# Side-chain requirements of a nanobody interface with ribosomal protein bL17

An arginine projects from a helix of the target, large ribosomal subunit protein bL17, into the middle of the site studied here. Around it lie a leucine, a phenylalanine, a second arginine and a pair of acidic residues. The binder is a 115-residue nanobody. All structures are models, and computation, not experiment, decides whether a swap strengthens, weakens or maintains binding.

Target sequence: MHRHGYKGRKFGRERDQRRALLKGLATSLVEHGKIETTLPKAKELVRYIEKLITKAKKGDLANRRRVIAGLSTQAAAFKLVDEIAPQLGGRTSGHVRVERTRIRKGDGAEMATISFVDKLSEEPKEGPARPAGQAGAK

Starting nanobody: QVQLVESGGGLVQAGGSLRLSCAASGFTSRLGDAYWYRQAPGKEREWVAAIDKSGSETEYADSVKGRFTISRDNAKNTVYLQMNSLKPEDTAVYYCYVRQKRAYWGQGTQVTVSA

Predicted complex (target, then binder):
Amino acid sequence: MHRHGYKGRKFGRERDQRRALLKGLATSLVEHGKIETTLPKAKELVRYIEKLITKAKKGDLANRRRVIAGLSTQAAAFKLVDEIAPQLGGRTSGHVRVERTRIRKGDGAEMATISFVDKLSEEPKEGPARPAGQAGAK
Amino acid sequence: QVQLVESGGGLVQAGGSLRLSCAASGFTSRLGDAYWYRQAPGKEREWVAAIDKSGSETEYADSVKGRFTISRDNAKNTVYLQMNSLKPEDTAVYYCYVRQKRAYWGQGTQVTVSA
């Protein structure tokens, strides 16, 4: 079938490839808290990750499963739902920030950093915070 | 104030069983979805099991599936983890985690499984 207006229409394969790219970028963002990518990809990633963050903030089992489906690893999904989302406060949107950084020399691509707006405390800690009473107990 | 208190940890031989409890106090409403995590020395925190607020939906990490059972008693605001066929690699501090308006973590209970 020959499609008029080919620009602006998308095939199922193109949508699947774009979702796979966004899934990978979202996973990297959750794992590292900050990533650098091209500006267009960063803008697309904002829309993708904000939907996952909304589900993660609800935190129930059904939404947890949806976050798992939206990321490449269970570890990233649990980090988003259990560690990151509880720290995102009362925001309803705007949980991540895009900042233009540089022009990439090889191809001239405009680069950007995407990161969480709120300060997150998970970087220096491995797993849940240890209760003070348990720290001293024998 | 709001508290989660784990109990039931201890020393057990491989192949043995333990039942962990997580008693919640100070909450003004029924507990939301509840989770067990564990952390062995020098390792990252690992999710173990989940149960929804009604008790009808459960999920398990592959490493414990078939050996561990999560349950809850909503009348007592208590979550349980029945651990059967314990292995030395199950040795860890086990944490109760409840997601209400925000995340609540218990203090942890030590489980040690000897060969």

Numbering runs sequentially along each chain and follows no antibody scheme. Swaps are always in the nanobody, and each round is compared with the template, the best design up to that point.

## 1. T58A/Y97W

Thr58 in CDR2 only grazes the target's Leu61 and Arg65, while Tyr97 in CDR3 rests against its Asp82. The variant is expected to be a weaker binder, and it cannot be placed reliably on the target. A bulky indole may fit poorly beside Asp82, although the loss of threonine could also contribute.

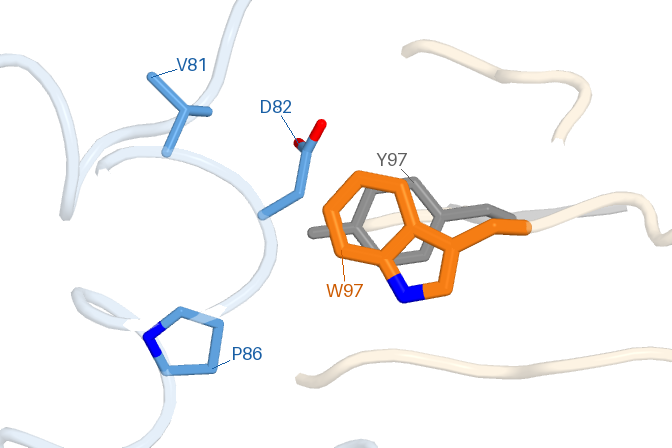
Y97W near the target's Val81, Asp82 and Pro86, with the old side chain gray, the new one orange and target residues blue. Here and below, any dashes link polar atoms that lie close in one sampled model; a bond that most other predictions lack is treated as absent in the text.

## 2. T58W/R99K

Tryptophan replaces the peripheral Thr58, and lysine replaces Arg99 in CDR3, which hydrogen-bonds to the target backbone at Ala56, Lys57 and Val81 and lies against Gly59 and Pro86. The pair is expected to reduce affinity. No dependable complex emerges. Lysine keeps the charge but lacks the broad guanidinium group, a plausible liability that cannot be separated here from the added bulk at 58.

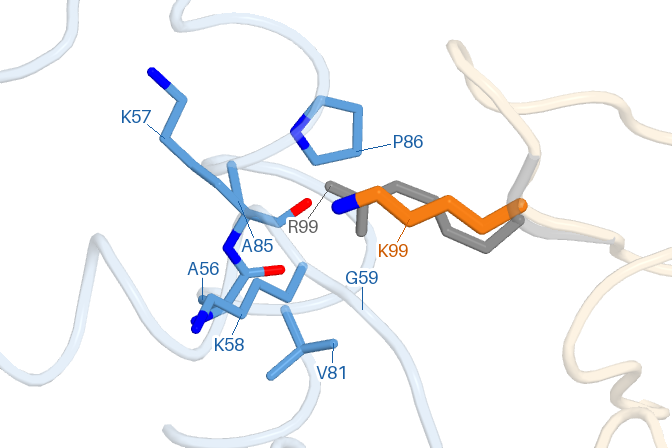
R99K, laid onto the earlier design's pose, near the target's Ala56, Lys57 and Val81.

## 3. D33A/R99K

The same exchange of the backbone-binding Arg99 now accompanies a swap in CDR1, where Asp33 touches the target's Asp60 and hydrogen-bonds to the backbone of Leu61. This design is expected to be a weaker binder, with an uncertain binding mode. Suspicion falls on R99K, shared with round 2, and the effect of alanine itself remains unknown.

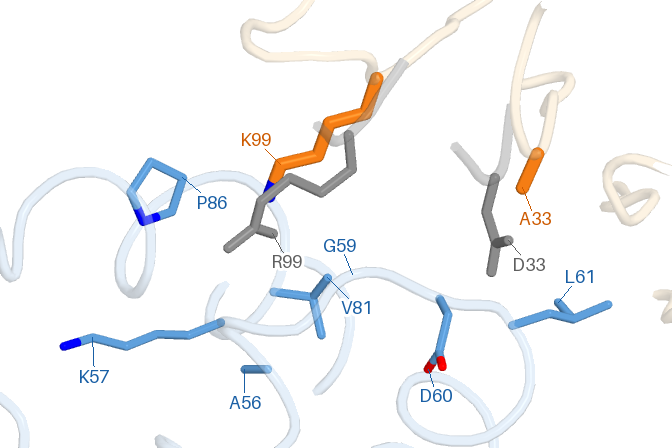
D33A/R99K near the target's Lys57, Asp60, Leu61 and Val81.

## 4. D33R/A103G

The charge of Asp33, beside the target's Asp60 and Leu61, is reversed, and Ala103 in CDR3 loses the methyl group it sets against Pro86. Together the swaps are expected to reduce affinity. The model gives no trustworthy placement. Arginine may be too long for position 33, or glycine may loosen CDR3.

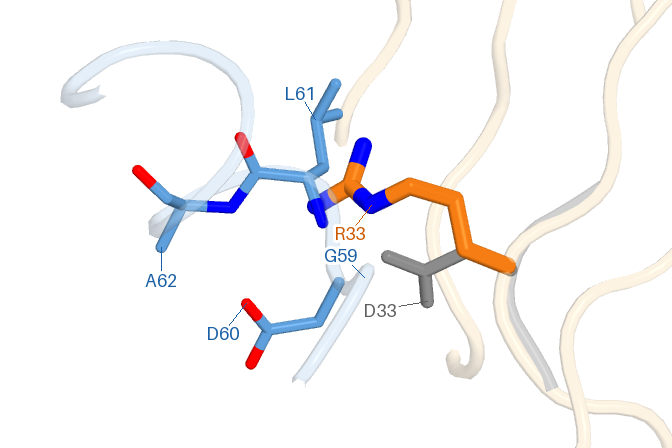
D33R, laid onto the earlier design's pose, near the target's Asp60 and Leu61.

## 5. Y35L/Y97H

Tyr35 in CDR1 hydrogen-bonds to the backbone of the target's Gly59 and leans on Arg64, while Tyr97 meets Asp82. With both replaced, the nanobody is expected to be a stronger binder, and it becomes the template.

The pose shifts. Leu35 contacts the target's Arg64 and Phe78, and His97 adds a hydrogen bond to its contact with Asp82. Framework Trp47 reaches the target's Gln74, although the nanobody's Arg99 now lies near the like-charged Arg64. Leucine plausibly suits the phenyl ring and the arginine's aliphatic stem, and imidazole suits a carboxylate, but neither swap can claim the gain alone.

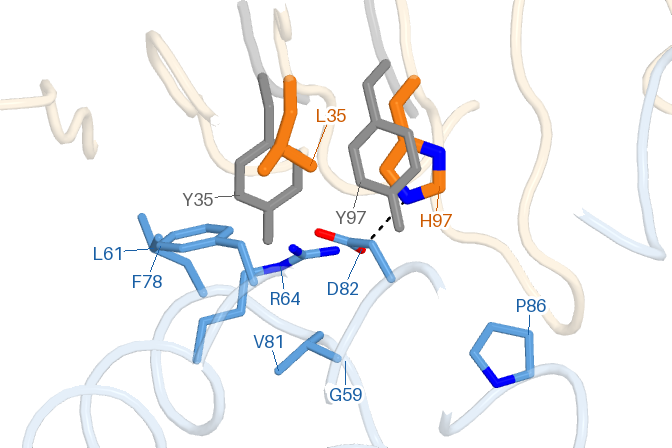
Y35L/Y97H near the target's Arg64, Phe78 and Asp82.

## 6. E57L/Y104E

Glu57 in CDR2 forms a salt bridge with the target's Arg65, whereas Tyr104 in CDR3 has no persistent partner. The variant is expected to be a much weaker binder, and its position on the target is unresolved. Leucine cannot pair with a charge, so the missing bridge is the likelier cause.

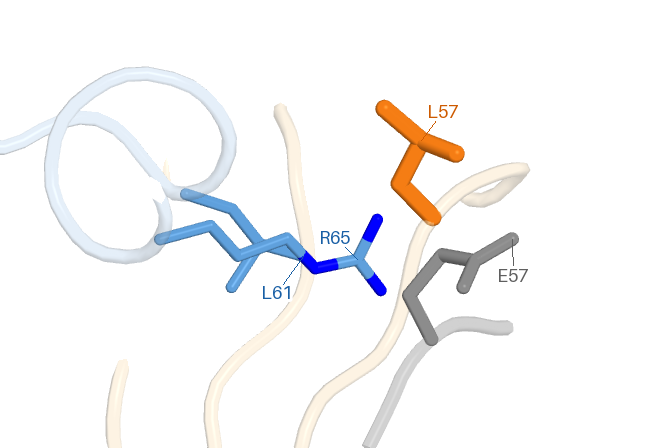
E57L near the target's Leu61 and Arg65.

## 7. R99K

Only Arg99 changes, a residue that bonds to the target backbone at Ala56, Lys57 and Val81 while lying close to Arg64. On its own, the swap is expected to reduce affinity. No reliable pose is found. Positive charge is therefore insufficient, probably because a single amine cannot span the backbone carbonyls that a guanidinium reaches.

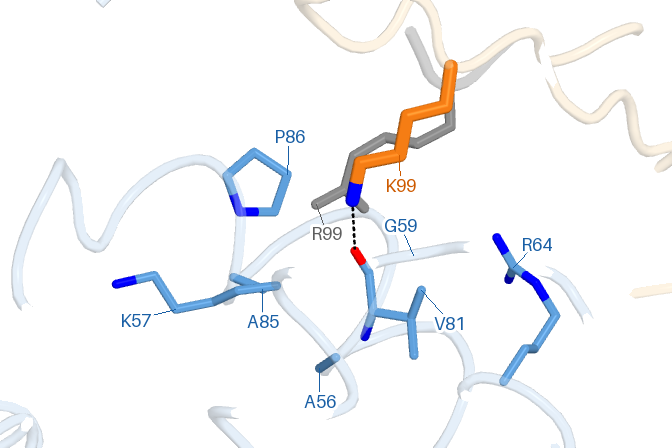
R99K near the target's Ala56, Lys57, Arg64 and Val81.

## 8. H97K/Y104I

Lysine replaces His97, the hydrogen-bonding partner of the target's Asp82, and isoleucine replaces the unengaged Tyr104. The resulting nanobody is expected to be a weaker binder.

In a shifted pose, Lys97 forms a salt bridge with Glu126 in a target loop, and Ile104 finds no steady partner. The nanobody's Trp105 gains contact with Pro128, but its Asp33 loses Asp60 and its Tyr37 no longer rests against Phe78 or Asp82. The new outlying contacts apparently fail to repay those lost at the centre.

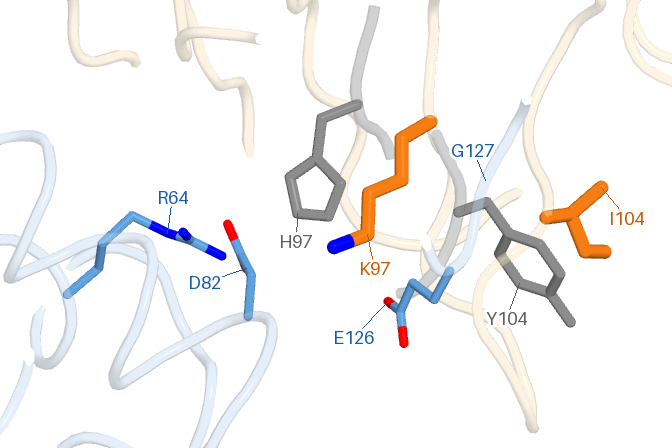
H97K/Y104I near the target's Arg64, Asp82 and Glu126.

## 9. L35I/E57R

Leu35, which lies against the target's Arg64 and Phe78, becomes its isomer, and Glu57, paired with Arg65, becomes arginine. The combination is expected to reduce affinity sharply. With no credible complex to inspect, the simplest inference is that repulsion has replaced the salt bridge, echoing its removal in round 6.

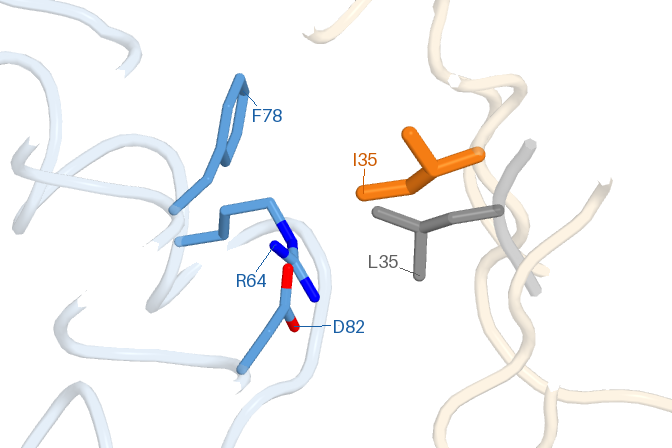
L35I near the target's Arg64, Phe78 and Asp82.

## 10. D52K/Y104R

Asp52 in CDR2 sits against the target's Leu61, and Tyr104 has no lasting contact. With basic residues at both, the design is expected to be a far weaker binder. Its docking is indeterminate. Added positive charge may be unwelcome near the target's Arg64 and Arg65, though the contacts do not establish this.

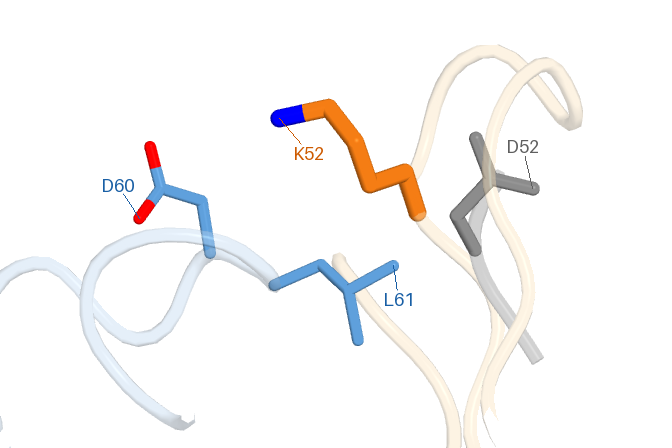
D52K near the target's Asp60 and Leu61.

## 11. D33N/T58L

Asp33, adjoining the target's Asp60 and bonded to the Leu61 backbone, becomes an amide, while the marginal Thr58 becomes leucine. These swaps are expected to reduce affinity greatly, and the modelled complex is unreliable. The old contacts do not explain so large an effect from such modest changes.

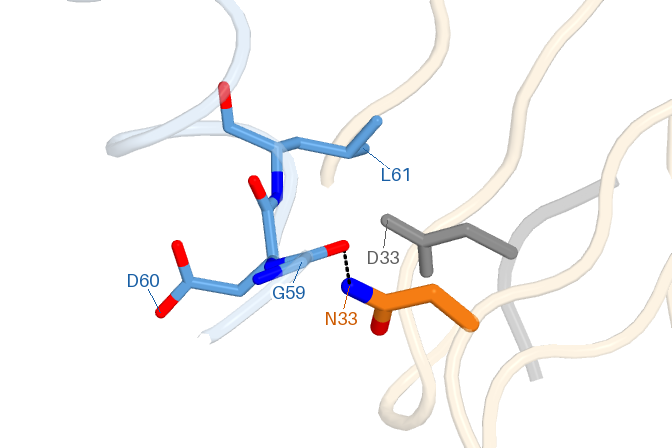
D33N near the target's Gly59, Asp60 and Leu61.

## 12. T58A/R102I

Thr58 skims the target's Leu61 and Arg65, and Arg102 in CDR3 just brushes Glu126. The variant is expected to be a weaker binder. It yields no convincing pose. Lost long-range attraction to Glu126 or altered loop shape could be responsible, but such faint contacts offer little evidence.

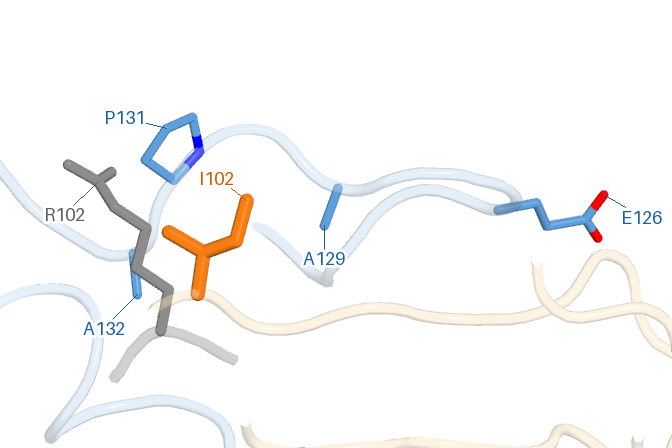
R102I near the target's Glu126, Ala129 and Pro131.

## 13. T58I/Y104S

Isoleucine preserves the branching of Thr58, at the fringe of the target's Leu61 and Arg65, while serine replaces the unpartnered Tyr104. The pair is expected to reduce affinity. Ile58 remains marginal, Ser104 has no steady contact, and the nanobody's Glu59 gains packing against Arg65. These contacts leave the decline unexplained.

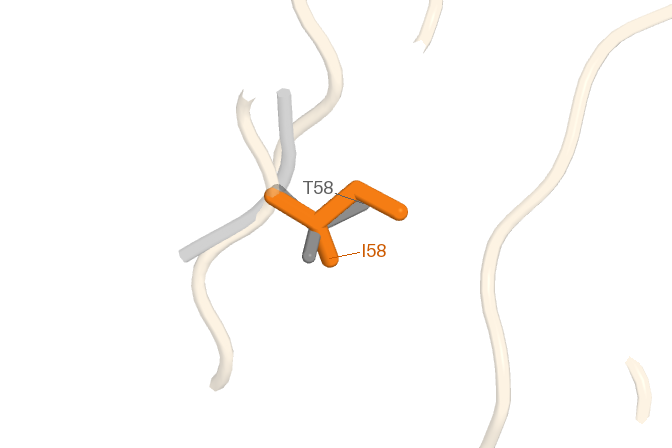
T58I, with no target residue close enough to be drawn.

## 14. D33A/A50V

Alanine removes the carboxylate of Asp33, which meets the target's Asp60 and the Leu61 backbone. Valine enlarges Ala50 in CDR2, which scarcely reaches Leu61. The swaps are expected to enhance affinity, and both are carried forward.

As the pose shifts, Val50 settles against Leu61, and Ala33 only brushes the target's Gly59, Asp60, Leu61 and Arg64. The nanobody's Arg45 gains contact with Pro124, and its Glu59 with Arg65. Better hydrophobic filling, perhaps with relief of repulsion from Asp60, may outweigh the lost hydrogen bond. The result also suggests that R99K drove the decline in round 3.

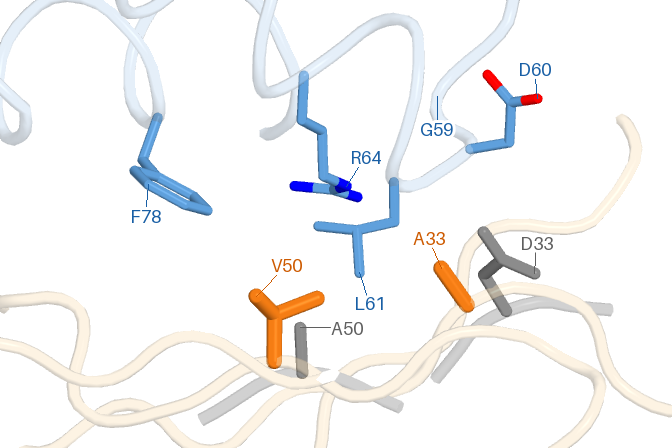
D33A/A50V near the target's Asp60, Leu61, Arg64 and Phe78.

## 15. R99I/Y104H

Arg99 still bonds to the target backbone at Ala56, Lys57 and Val81, and Tyr104 now grazes Gly127. Replacing both is expected to reduce affinity severely. The nanobody can no longer be placed with confidence. Isoleucine has no side-chain donors, so the result fits the need for guanidinium inferred in round 7.

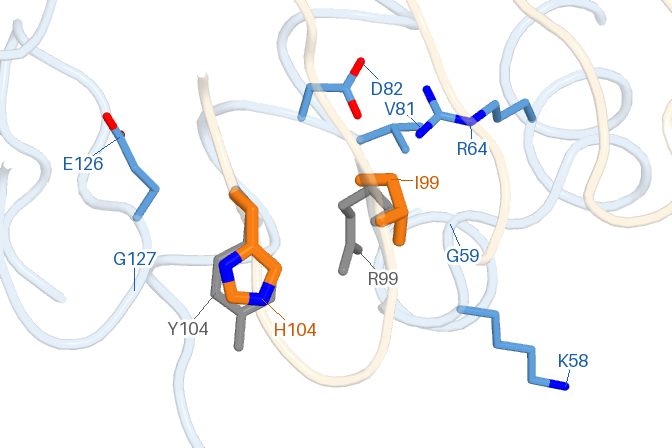
R99I/Y104H, laid onto the earlier design's pose, near the target's Gly59, Val81, Glu126 and Gly127.

## 16. L35I/E59V

Leu35 contacts the target's Arg64 and Phe78, while Glu59 in CDR2 lies along Arg65 and forms a salt bridge with it. This variant is expected to be a stronger binder and becomes the template.

The pose moves, with Ile35 retaining Arg64, Val59 contacting Leu61, and the nanobody's Arg45 losing Pro124. Covering the target's leucine may be worth more than a bridge to an arginine that Glu57 can also serve. Isoleucine's acceptance here points to E57R as the main problem in round 9.

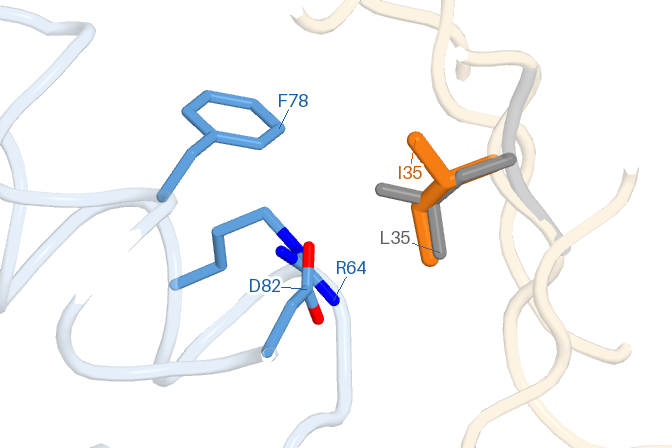
L35I near the target's Arg64, Phe78 and Asp82.

## 17. V59M

Val59, resting on the target's Leu61, becomes methionine. This single swap is expected to enhance affinity and is kept. Met59 contacts both Leu61 and Ile68, and in the adjusted pose the backbone of the nanobody's Thr58 hydrogen-bonds to Arg65. The longer, flexible side chain probably reaches nonpolar surface that valine cannot.

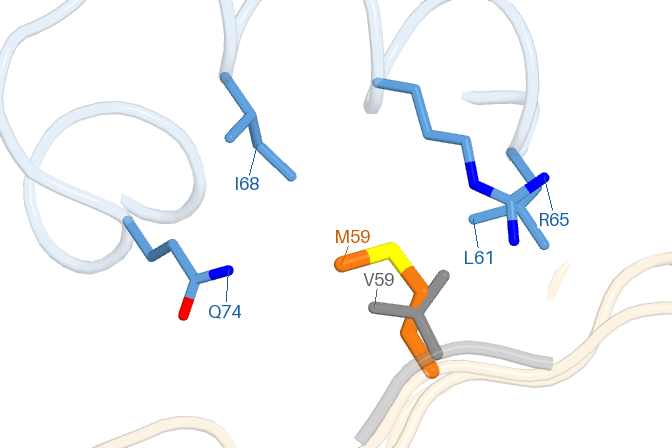
V59M near the target's Leu61, Arg65, Ile68 and Gln74.

## What the target asks of a binder

The best design is that of round 17, carrying D33A/Y35I/A50V/E59M/Y97H. It is expected to be a much stronger binder than the starting nanobody, and its interface is modelled with confidence.

Final nanobody: QVQLVESGGGLVQAGGSLRLSCAASGFTSRLGAAIWYRQAPGKEREWVAVIDKSGSETMYADSVKGRFTISRDNAKNTVYLQMNSLKPEDTAVYYCHVRQKRAYWGQGTQVTVSA

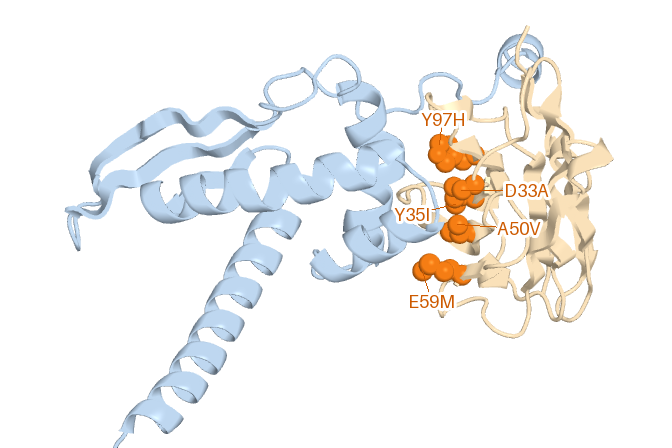
The final complex, with the target pale blue, the binder pale orange and side chains that differ from the start shown as orange spheres.

The predictions favor nonpolar cover over the target's Leu61, Ile68, Phe78 and the stem of Arg64. The nanobody supplies it through a branched aliphatic residue at 35, valine at 50 and methionine at 59, alongside its unchanged Trp47. Alanine at 33 is favored together with that valine.

Around this patch, the models favor specific polar partners: Arg99 for the target backbone at Ala56, Lys57 and Val81, Glu57 for Arg65, and His97 with Tyr37 for Asp82. The nanobody's Arg45, never varied, pairs with the target's Glu83, and its Ala103 rests against Pro86.

The clearest swap to avoid is replacement of Arg99, even by lysine. Evidence from paired swaps also argues against removing the acid at 57, placing lysine at 52, or using tryptophan or lysine at 97. Changes at 58, 102 and 104, whose side chains hardly engage the target, appear only in designs predicted to bind more weakly.